Researcher: How does a small helical binder hold on to a surface where greasy patches lie among acidic side chains? The target is General odorant-binding protein 2-like, from Papilio.

Target sequence: MDMGLLHWCLSCALAGLALTAAPAAATAEIMSHVTAHFGQTLEECREESGLTMDMMEAFAHYWSEDFGKATVQREFGCALICMSHKFSLLQDDVRLHHLNMDDYIRSFPNGELLSTKMVSMIHECERQYDSVEDDCDRIVDVSLCFRSAAQREGIAPNLAMVEAALEQYT

Starting minibinder: MKEYLRELAELLRKHINDTSMVKFTLVWAQEAFKRIIREGTDEEKYTAQEILNFIKNMGNPPSPEEIEKLAELLEELA

The predicted pose of the binder on its target:
């Protein structure tokens, strides 16, 4: 082992740390803006989906630590389907439209940092829940799976980040 | 429309100190009132415009006092 190889290994380690830390934080910020922008459509979808005003609270706290299957109902999935149609994010079989989702995420500043990862995570969750026949129930499961994956990857925003992103719409 | 105003006031008061919920609720209310201004009766449009003007003049983020005044306005117009 000469000094050149050791130097190269140290350089790679430092670059790896900087890349993982910076992209994760920047990616969570992009996710906060996606959440705020996507969330604008919830009111438009409320009546169609049978969502009560109390159930809308679930969406406002989507990224909180205590959010889970006990906080949402089938109507939450129906609302997500309605909202997704506003941006053409679903295929006819109520699965993710990969190109349209990629385009949607890339429309946000620096969205390329999130788009490929988000599409991949949702697709993997869709494979896990493909046997769920009811579209609304499946979308709840896929959404919770995606949320958990985003938390494990360190790209889930906290509520303060979403609150800051919402200032663009108030 | 009257039932929506009552429900909105109740939601705002329930979460008056929850900034995330208040901000989302105001975003949703603004989208609903913009739709009413486009598609509602003349009376509904006038009411929706009055409420939007009130929201526009609140702080960002609005104080709990401002949210309580909005809830009172919503109930008065309902």
């Amino acid at each position: 082992m000469d000094m050149g190889l050791l130097h190269w290994c140290l350089s790679c380690a430092l670059a790896g740390l900087a890349l993982t830390a910076a992209p994760a934080a920047a990616t969570a910020e992009i996710m906060s803006h996606v959440t705020a922008h996507f969330g604008q459509t919830l009111e438009e979808c409320r009546e169609e989906s049978g969502l009560t005003m109390d159930m809308m609270e679930a969406f406002a706290h989507y990224w909180s630590e205590d959010f889970g299957k006990a906080t949402v109902q089938r109507e939450f999935g129906c609302a997500l389907i309605c909202m997704s149609h506003k941006f053409s994010l679903l295929q006819d079989d109520v699965r993710l439209h990969h190109l349209n989702m990629d385009d949607y995420i890339r429309s946000f500043p620096n969205g390329e940092l999130l788009s490929t990862k988000m599409v991949s995570m949702i697709h993997e969750c869709e494979r896990q829940y493909d046997s769920v026949e009811d579209d609304c129930d499946r979308i709840v499961d896929v959404s919770l799976c995606f949320r958990s994956a985003a938390q494990r990857e360190g790209i889930a925003p906290n509520l303060a980040m979403v609150e800051a992103a919402l200032e663009q719409y108030t | 429309m009257k039932e929506y105003l009552r429900e909105l006031a109740e939601l705002l008061r329930k979460h008056i100190n929850d900034t995330s919920m208040v901000k989302f609720t105001l975003v949703w209310a603004q989208e609903a009132f913009k739709r009413i201004i486009r598609e509602g009766t003349d009376e509904e449009k006038y009411t929706a415009q009055e409420i939007l003007n009130f929201i526009k003049n609140m702080g960002n983020p609005p104080s709990p006092e401002e949210i309580e005044k909005l809830a009172e306005l919503l109930e008065e117009l309902a």

Modeller: It has to cover nonpolar atoms without stranding charges away from water or a partner. Here the binder's first two helices and their connecting loop face a mostly helical site. All the structures and binding outcomes we discuss are computational estimates, and none has been measured. Each round is compared with the incumbent, the best design so far.

Researcher: What happens with E7K/V27I, a substitution in each of those helices?

Modeller: Computed binding goes down sharply. The binder's Glu7 originally rests on target Met53, and its Val27 on target Gln40 and Tyr169. The variant has no reliable docked position, so I cannot separate the charge reversal from the added bulk.

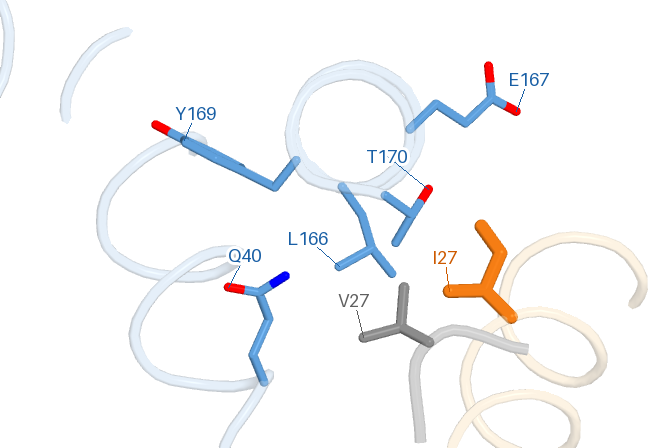
V27I near target Gln40 and Tyr169, with the old side chain gray, the new one orange and target residues blue. Throughout, dashed lines are the polar contacts of just the one model drawn; the discussion ignores those that don't recur across predictions.

Researcher: And K23Y/F24V, in the second helix?

Modeller: That is predicted to destabilize the complex severely, leaving its geometry uncertain. Binder Lys23 pairs with target Glu167 and hydrogen-bonds to the Glu163 backbone, while binder Phe24 covers target Phe59, Ala60, Val162 and Leu166. Losing the charge or shrinking that hydrophobic cover could each be costly.

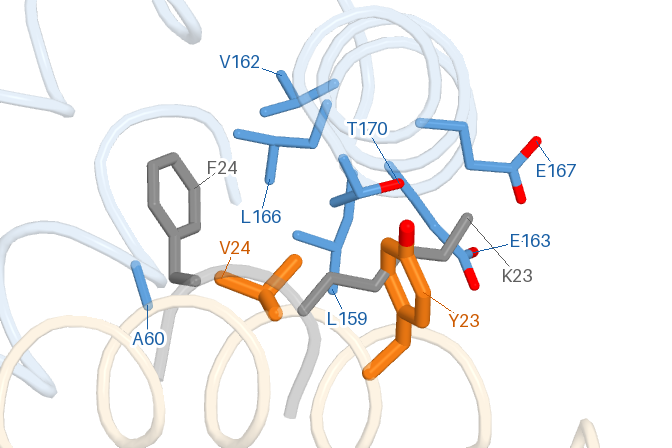
K23Y/F24V near target Ala60, Glu163, Leu166 and Glu167.

Researcher: What about Y4L alone, early in the first helix?

Modeller: It is far less likely to bind, by the model. Binder Tyr4 lies against target Glu43 and Arg46. Leucine may suit those charged neighbours poorly, although no dependable arrangement emerges to show it.

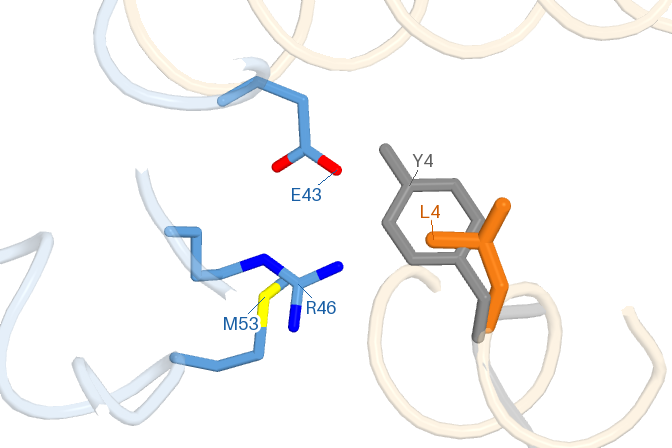
Y4L overlaid on the earlier design's pose, near target Glu43, Arg46 and Met53.

Researcher: Next is K14R/D18S, in the first helix and the loop.

Modeller: Computed binding holds about level, so the incumbent stays. Binder Arg14 keeps the lysine's salt bridges to target Asp54 and Glu57, as another cation might. Binder Ser18 only grazes target His61, which the aspartate hydrogen-bonds, and binder Ser20 loses its bond to the target's Ala60 backbone.

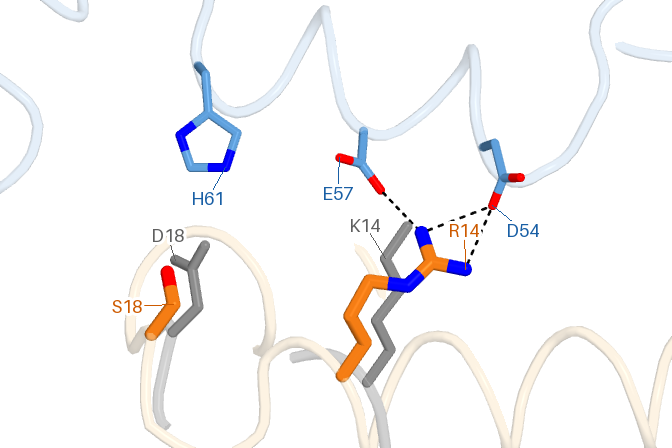
K14R/D18S near target Asp54, Glu57 and His61.

Researcher: How does Y4K/V27E fare?

Modeller: Predicted binding falls steeply, with no trustworthy placement. Lysine removes the binder's ring from beside target Arg46, and glutamate puts a charge where valine meets target Gln40 and Tyr169. Either might be responsible.

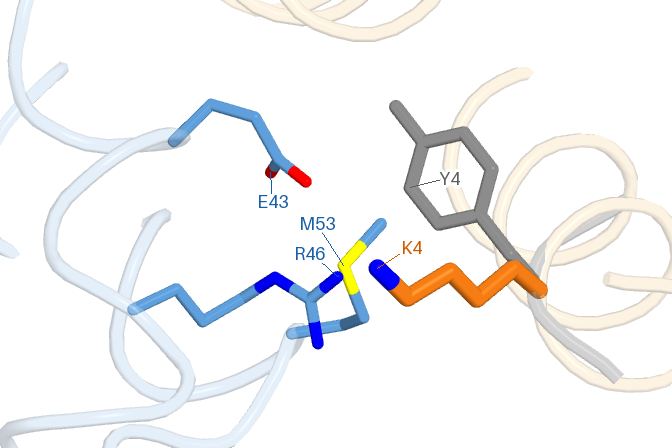
Y4K overlaid on the earlier design's pose, near target Glu43 and Arg46.

Researcher: And K14I/W28F?

Modeller: The pair is predicted to destabilize the complex greatly, and its docking is unresolved. Isoleucine cannot make binder Lys14's salt bridges. Binder Trp28, in the second helix, hydrogen-bonds to the target's Gly39 backbone and nestles against Gln40, Leu42, Glu43 and Met56; phenylalanine is smaller and has no donor.

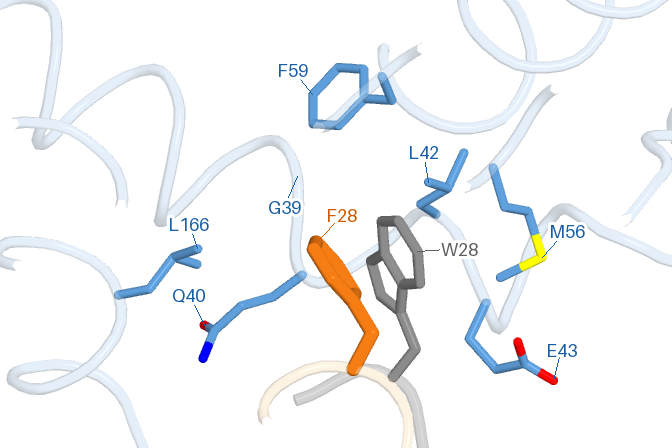
W28F near target Gly39, Leu42 and Met56.

Researcher: What does W28R do by itself?

Modeller: Computed binding drops a long way, and the model cannot place the binder with confidence. Arginine can donate hydrogen bonds, but a flexible, charged chain is probably a poor replacement for a broad ring against target Leu42 and Met56.

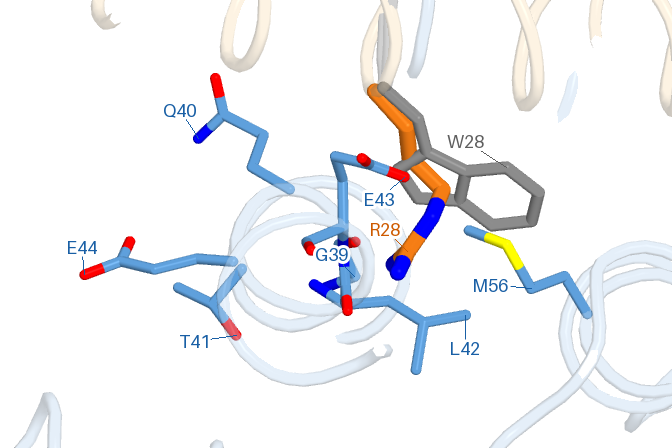
W28R overlaid on the earlier design's pose, near target Gly39, Leu42 and Met56.

Researcher: Further along that helix, what about R35L?

Modeller: By the model, it is much less likely to bind, with no settled geometry. Binder Arg35 only brushes target Glu43 and Glu44, so direct contact explains little. Its positive charge may matter through longer-range attraction to those acids.

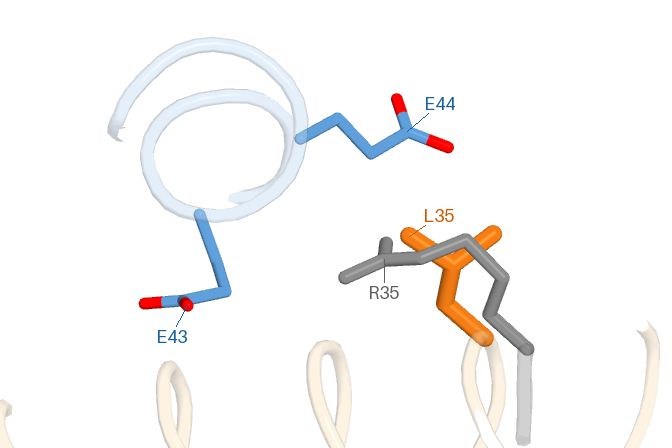
R35L near target Glu43 and Glu44.

Researcher: Then Y4F/S20P?

Modeller: Computed binding goes down heavily, without a credible docked structure. Binder Ser20, early in the second helix, hydrogen-bonds to the target's Ala60 backbone and, through its own backbone, to target Glu163. Proline lacks both the hydroxyl and the backbone NH, but binder Tyr4 loses its hydroxyl too, so the cause is ambiguous.

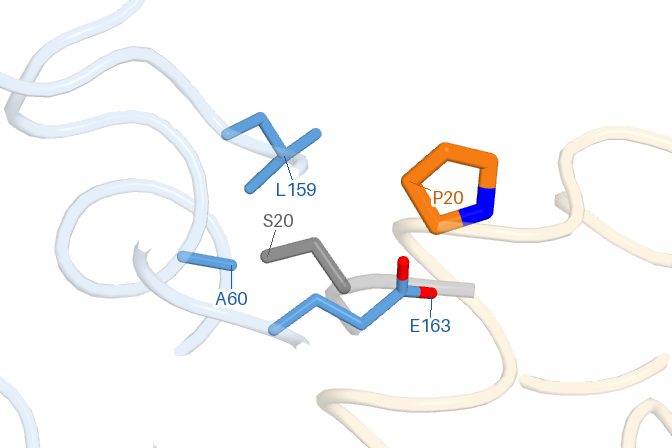
S20P near target Ala60, Leu159 and Glu163.

Researcher: What of F24L/N60V, which includes a later binder loop?

Modeller: That is predicted to destabilize the complex. Binder Leu24 still reaches target Ala60 and Leu166, but misses Phe59 and Val162, suggesting it underfills the patch. Binder Val60 also gives up the asparagine's faint contact with target Glu167 and Thr170, so the blame may be shared.

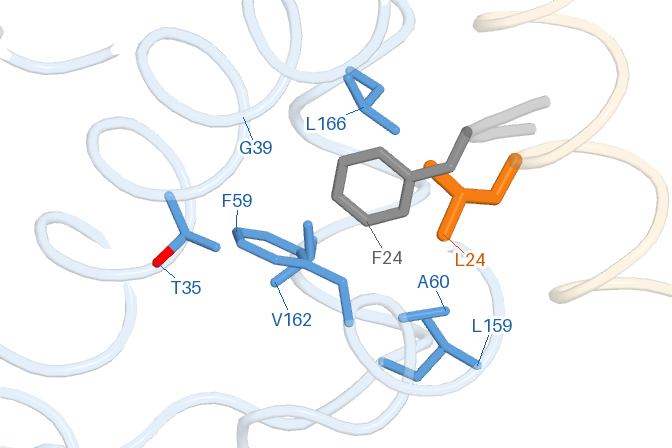
F24L near target Phe59, Ala60, Val162 and Leu166.

Researcher: And Y4A?

Modeller: Predicted binding goes down drastically, and no convincing complex forms. A methyl group presumably cannot span the distance to target Glu43 and Arg46 as the tyrosine does.

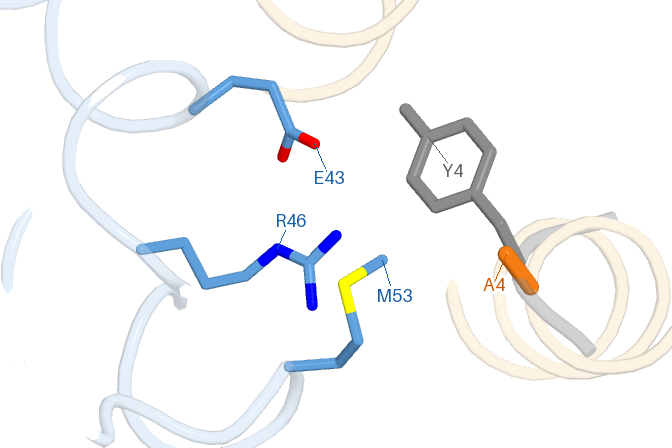
Y4A overlaid on the earlier design's pose, near target Glu43 and Arg46.

Researcher: What happens with E31Q, in the second helix?

Modeller: Computed binding goes up, and this becomes the incumbent. Both side chains only skim target Gln40. Elsewhere, binder Leu8 gains contact with target Met53 and binder Met21 leaves target His61. I infer that shedding a negative charge helps against this acidic surface.

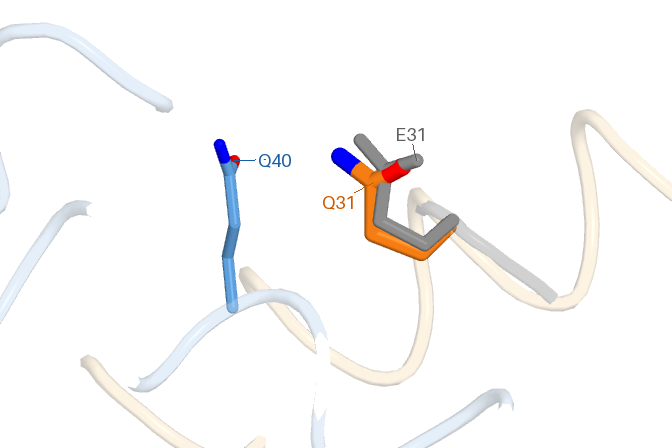
E31Q near target Gln40.

Researcher: On that background, how does Y4F do?

Modeller: It is less likely to bind, by the model. The incumbent's Tyr4 touches target Arg46 and Met53, whereas phenylalanine keeps only Met53. Binder Lys14's salt bridge to target Asp54 also disappears. The hydroxyl may help seat the ring beside the arginine.

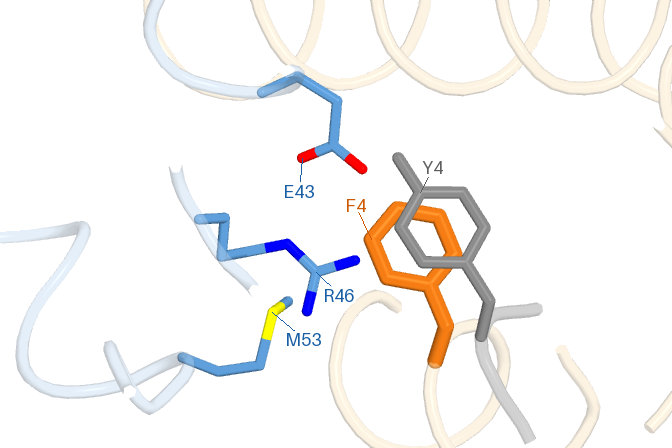
Y4F near target Arg46 and Met53.

Researcher: And I37V, late in the second helix?

Modeller: It is predicted to stabilize the complex and is carried forward with E31Q. Neither isoleucine nor valine has lasting contact with the target, so the contacts do not explain the gain.

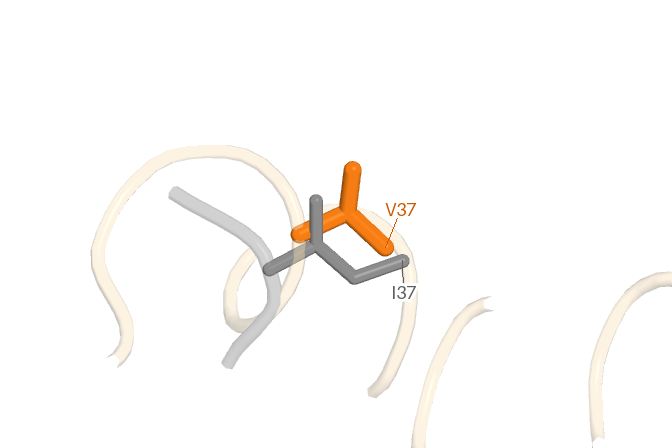
I37V, with no target residue close enough to draw.

Researcher: What does K23F give?

Modeller: A large fall in computed binding. Binder Phe23 lies against target Glu163, Leu166 and Glu167, but forfeits the lysine's salt bridge to Glu167 and hydrogen bond to the Glu163 backbone. A ring apparently cannot replace a cation between these acids, which also fits the earlier tyrosine variant.

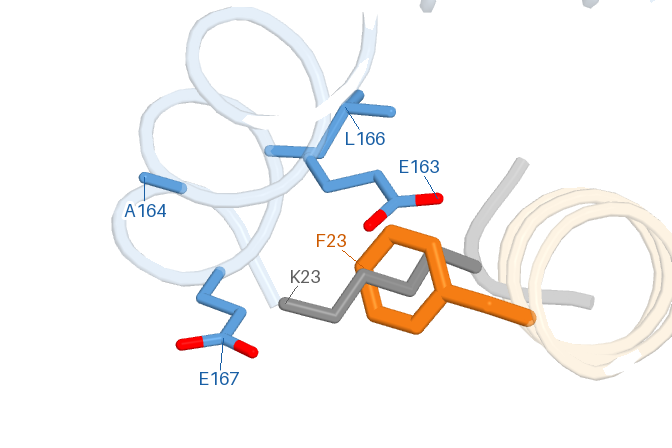
K23F near target Glu163, Leu166 and Glu167.

Researcher: How about D18T?

Modeller: The model makes it far less likely to bind. Binder Asp18 hydrogen-bonds to target His61, though it sits near the like charge of Glu57; threonine makes no stable contact. The lost bond is an incomplete explanation, since the serine variant also lacks it and holds level. Threonine's branching might disturb the loop.

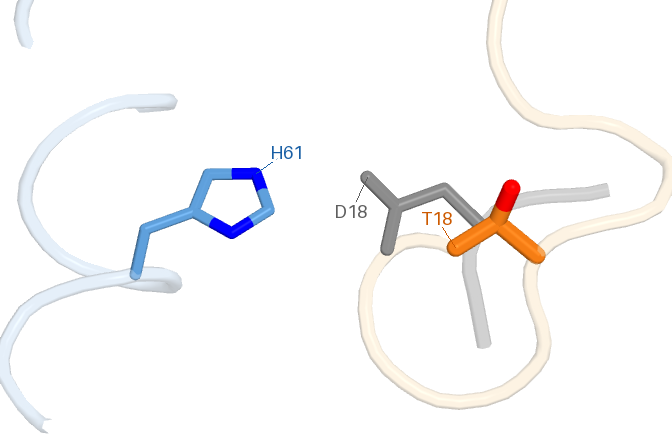
D18T near target His61.

Researcher: What comes of L11T/S20F?

Modeller: Computed binding rises, and both substitutions join the incumbent. Binder Thr11 keeps the leucine's contact with target Met53. Binder Phe20 trades the serine's hydrogen bonds for packing against target Ala60, His61, Leu159, Val162 and Glu163. Binder Asp18 loses its bond to target His61 and its closeness to Glu57, which binder Lys14 and His15 engage again. The extra hydrophobic cover plausibly helps, but neither substitution is tested alone.

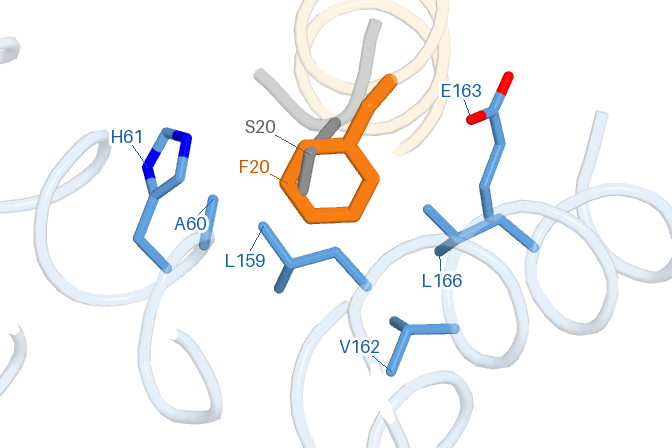
S20F near target Ala60, His61, Leu159 and Val162.

Researcher: And W28F alone, on this incumbent?

Modeller: It is predicted to destabilize the complex strongly. Binder Phe28 touches target Gly39, Gln40 and Leu42, but loses Glu43, Met56 and the hydrogen bond to Gly39. Together with the arginine result, this suggests the position needs both the indole's breadth and its NH.

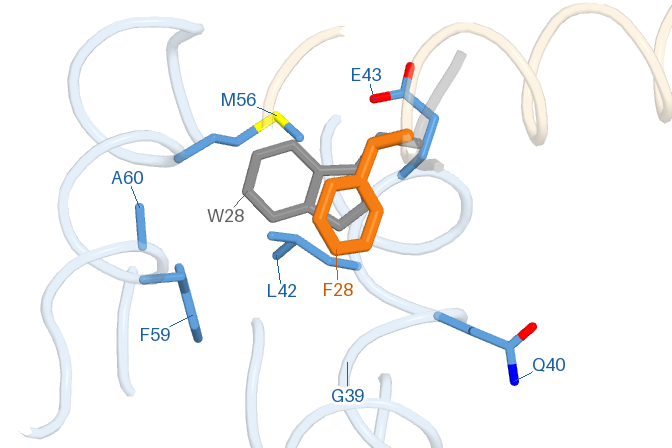
W28F near target Gly39, Leu42, Glu43 and Met56.

Researcher: Which design comes out best overall?

Modeller: The one carrying L11T/S20F/E31Q/I37V. Its modelled interface is confident, and it is predicted to bind far better than the start.

Final sequence: MKEYLRELAETLRKHINDTFMVKFTLVWAQQAFKRIVREGTDEEKYTAQEILNFIKNMGNPPSPEEIEKLAELLEELA

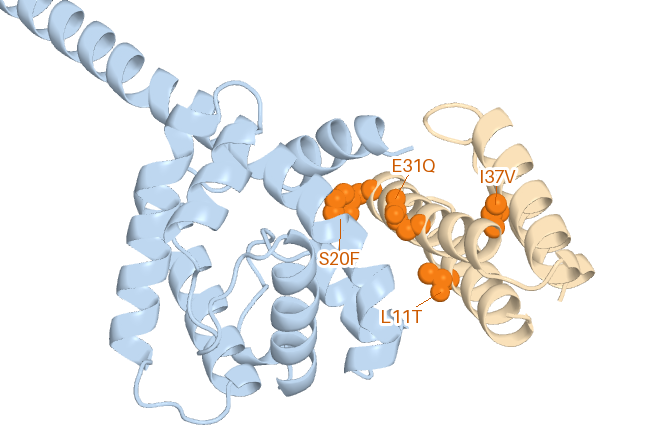
The whole final complex, with the target pale blue, the binder pale orange and side chains that differ from the start as orange spheres.

Researcher: So what does this target want from a binder?

Modeller: The predictions favor an aromatic centre with polar partners around it. Binder Trp28 supplies a broad ring and a donor for the target's Gly39 backbone. Binder Phe20 and Phe24 together cover target Phe59, Ala60, Leu159, Val162 and Leu166, and binder Tyr4 suits target Arg46 better than any replacement tried.

Around them, the model favors cations facing acids: binder Lys14, or possibly arginine, at target Asp54 and Glu57; binder Lys23 at target Glu163 and Glu167; and binder Arg35, which ends up bridging target Glu43. Neutral binder Gln31 is preferred to glutamate and hydrogen-bonds to target Gln40 in the final complex. The changes to avoid, on these predictions, are shrinking the aromatics, swapping those cations for hydrophobic side chains, and putting threonine at binder position 18.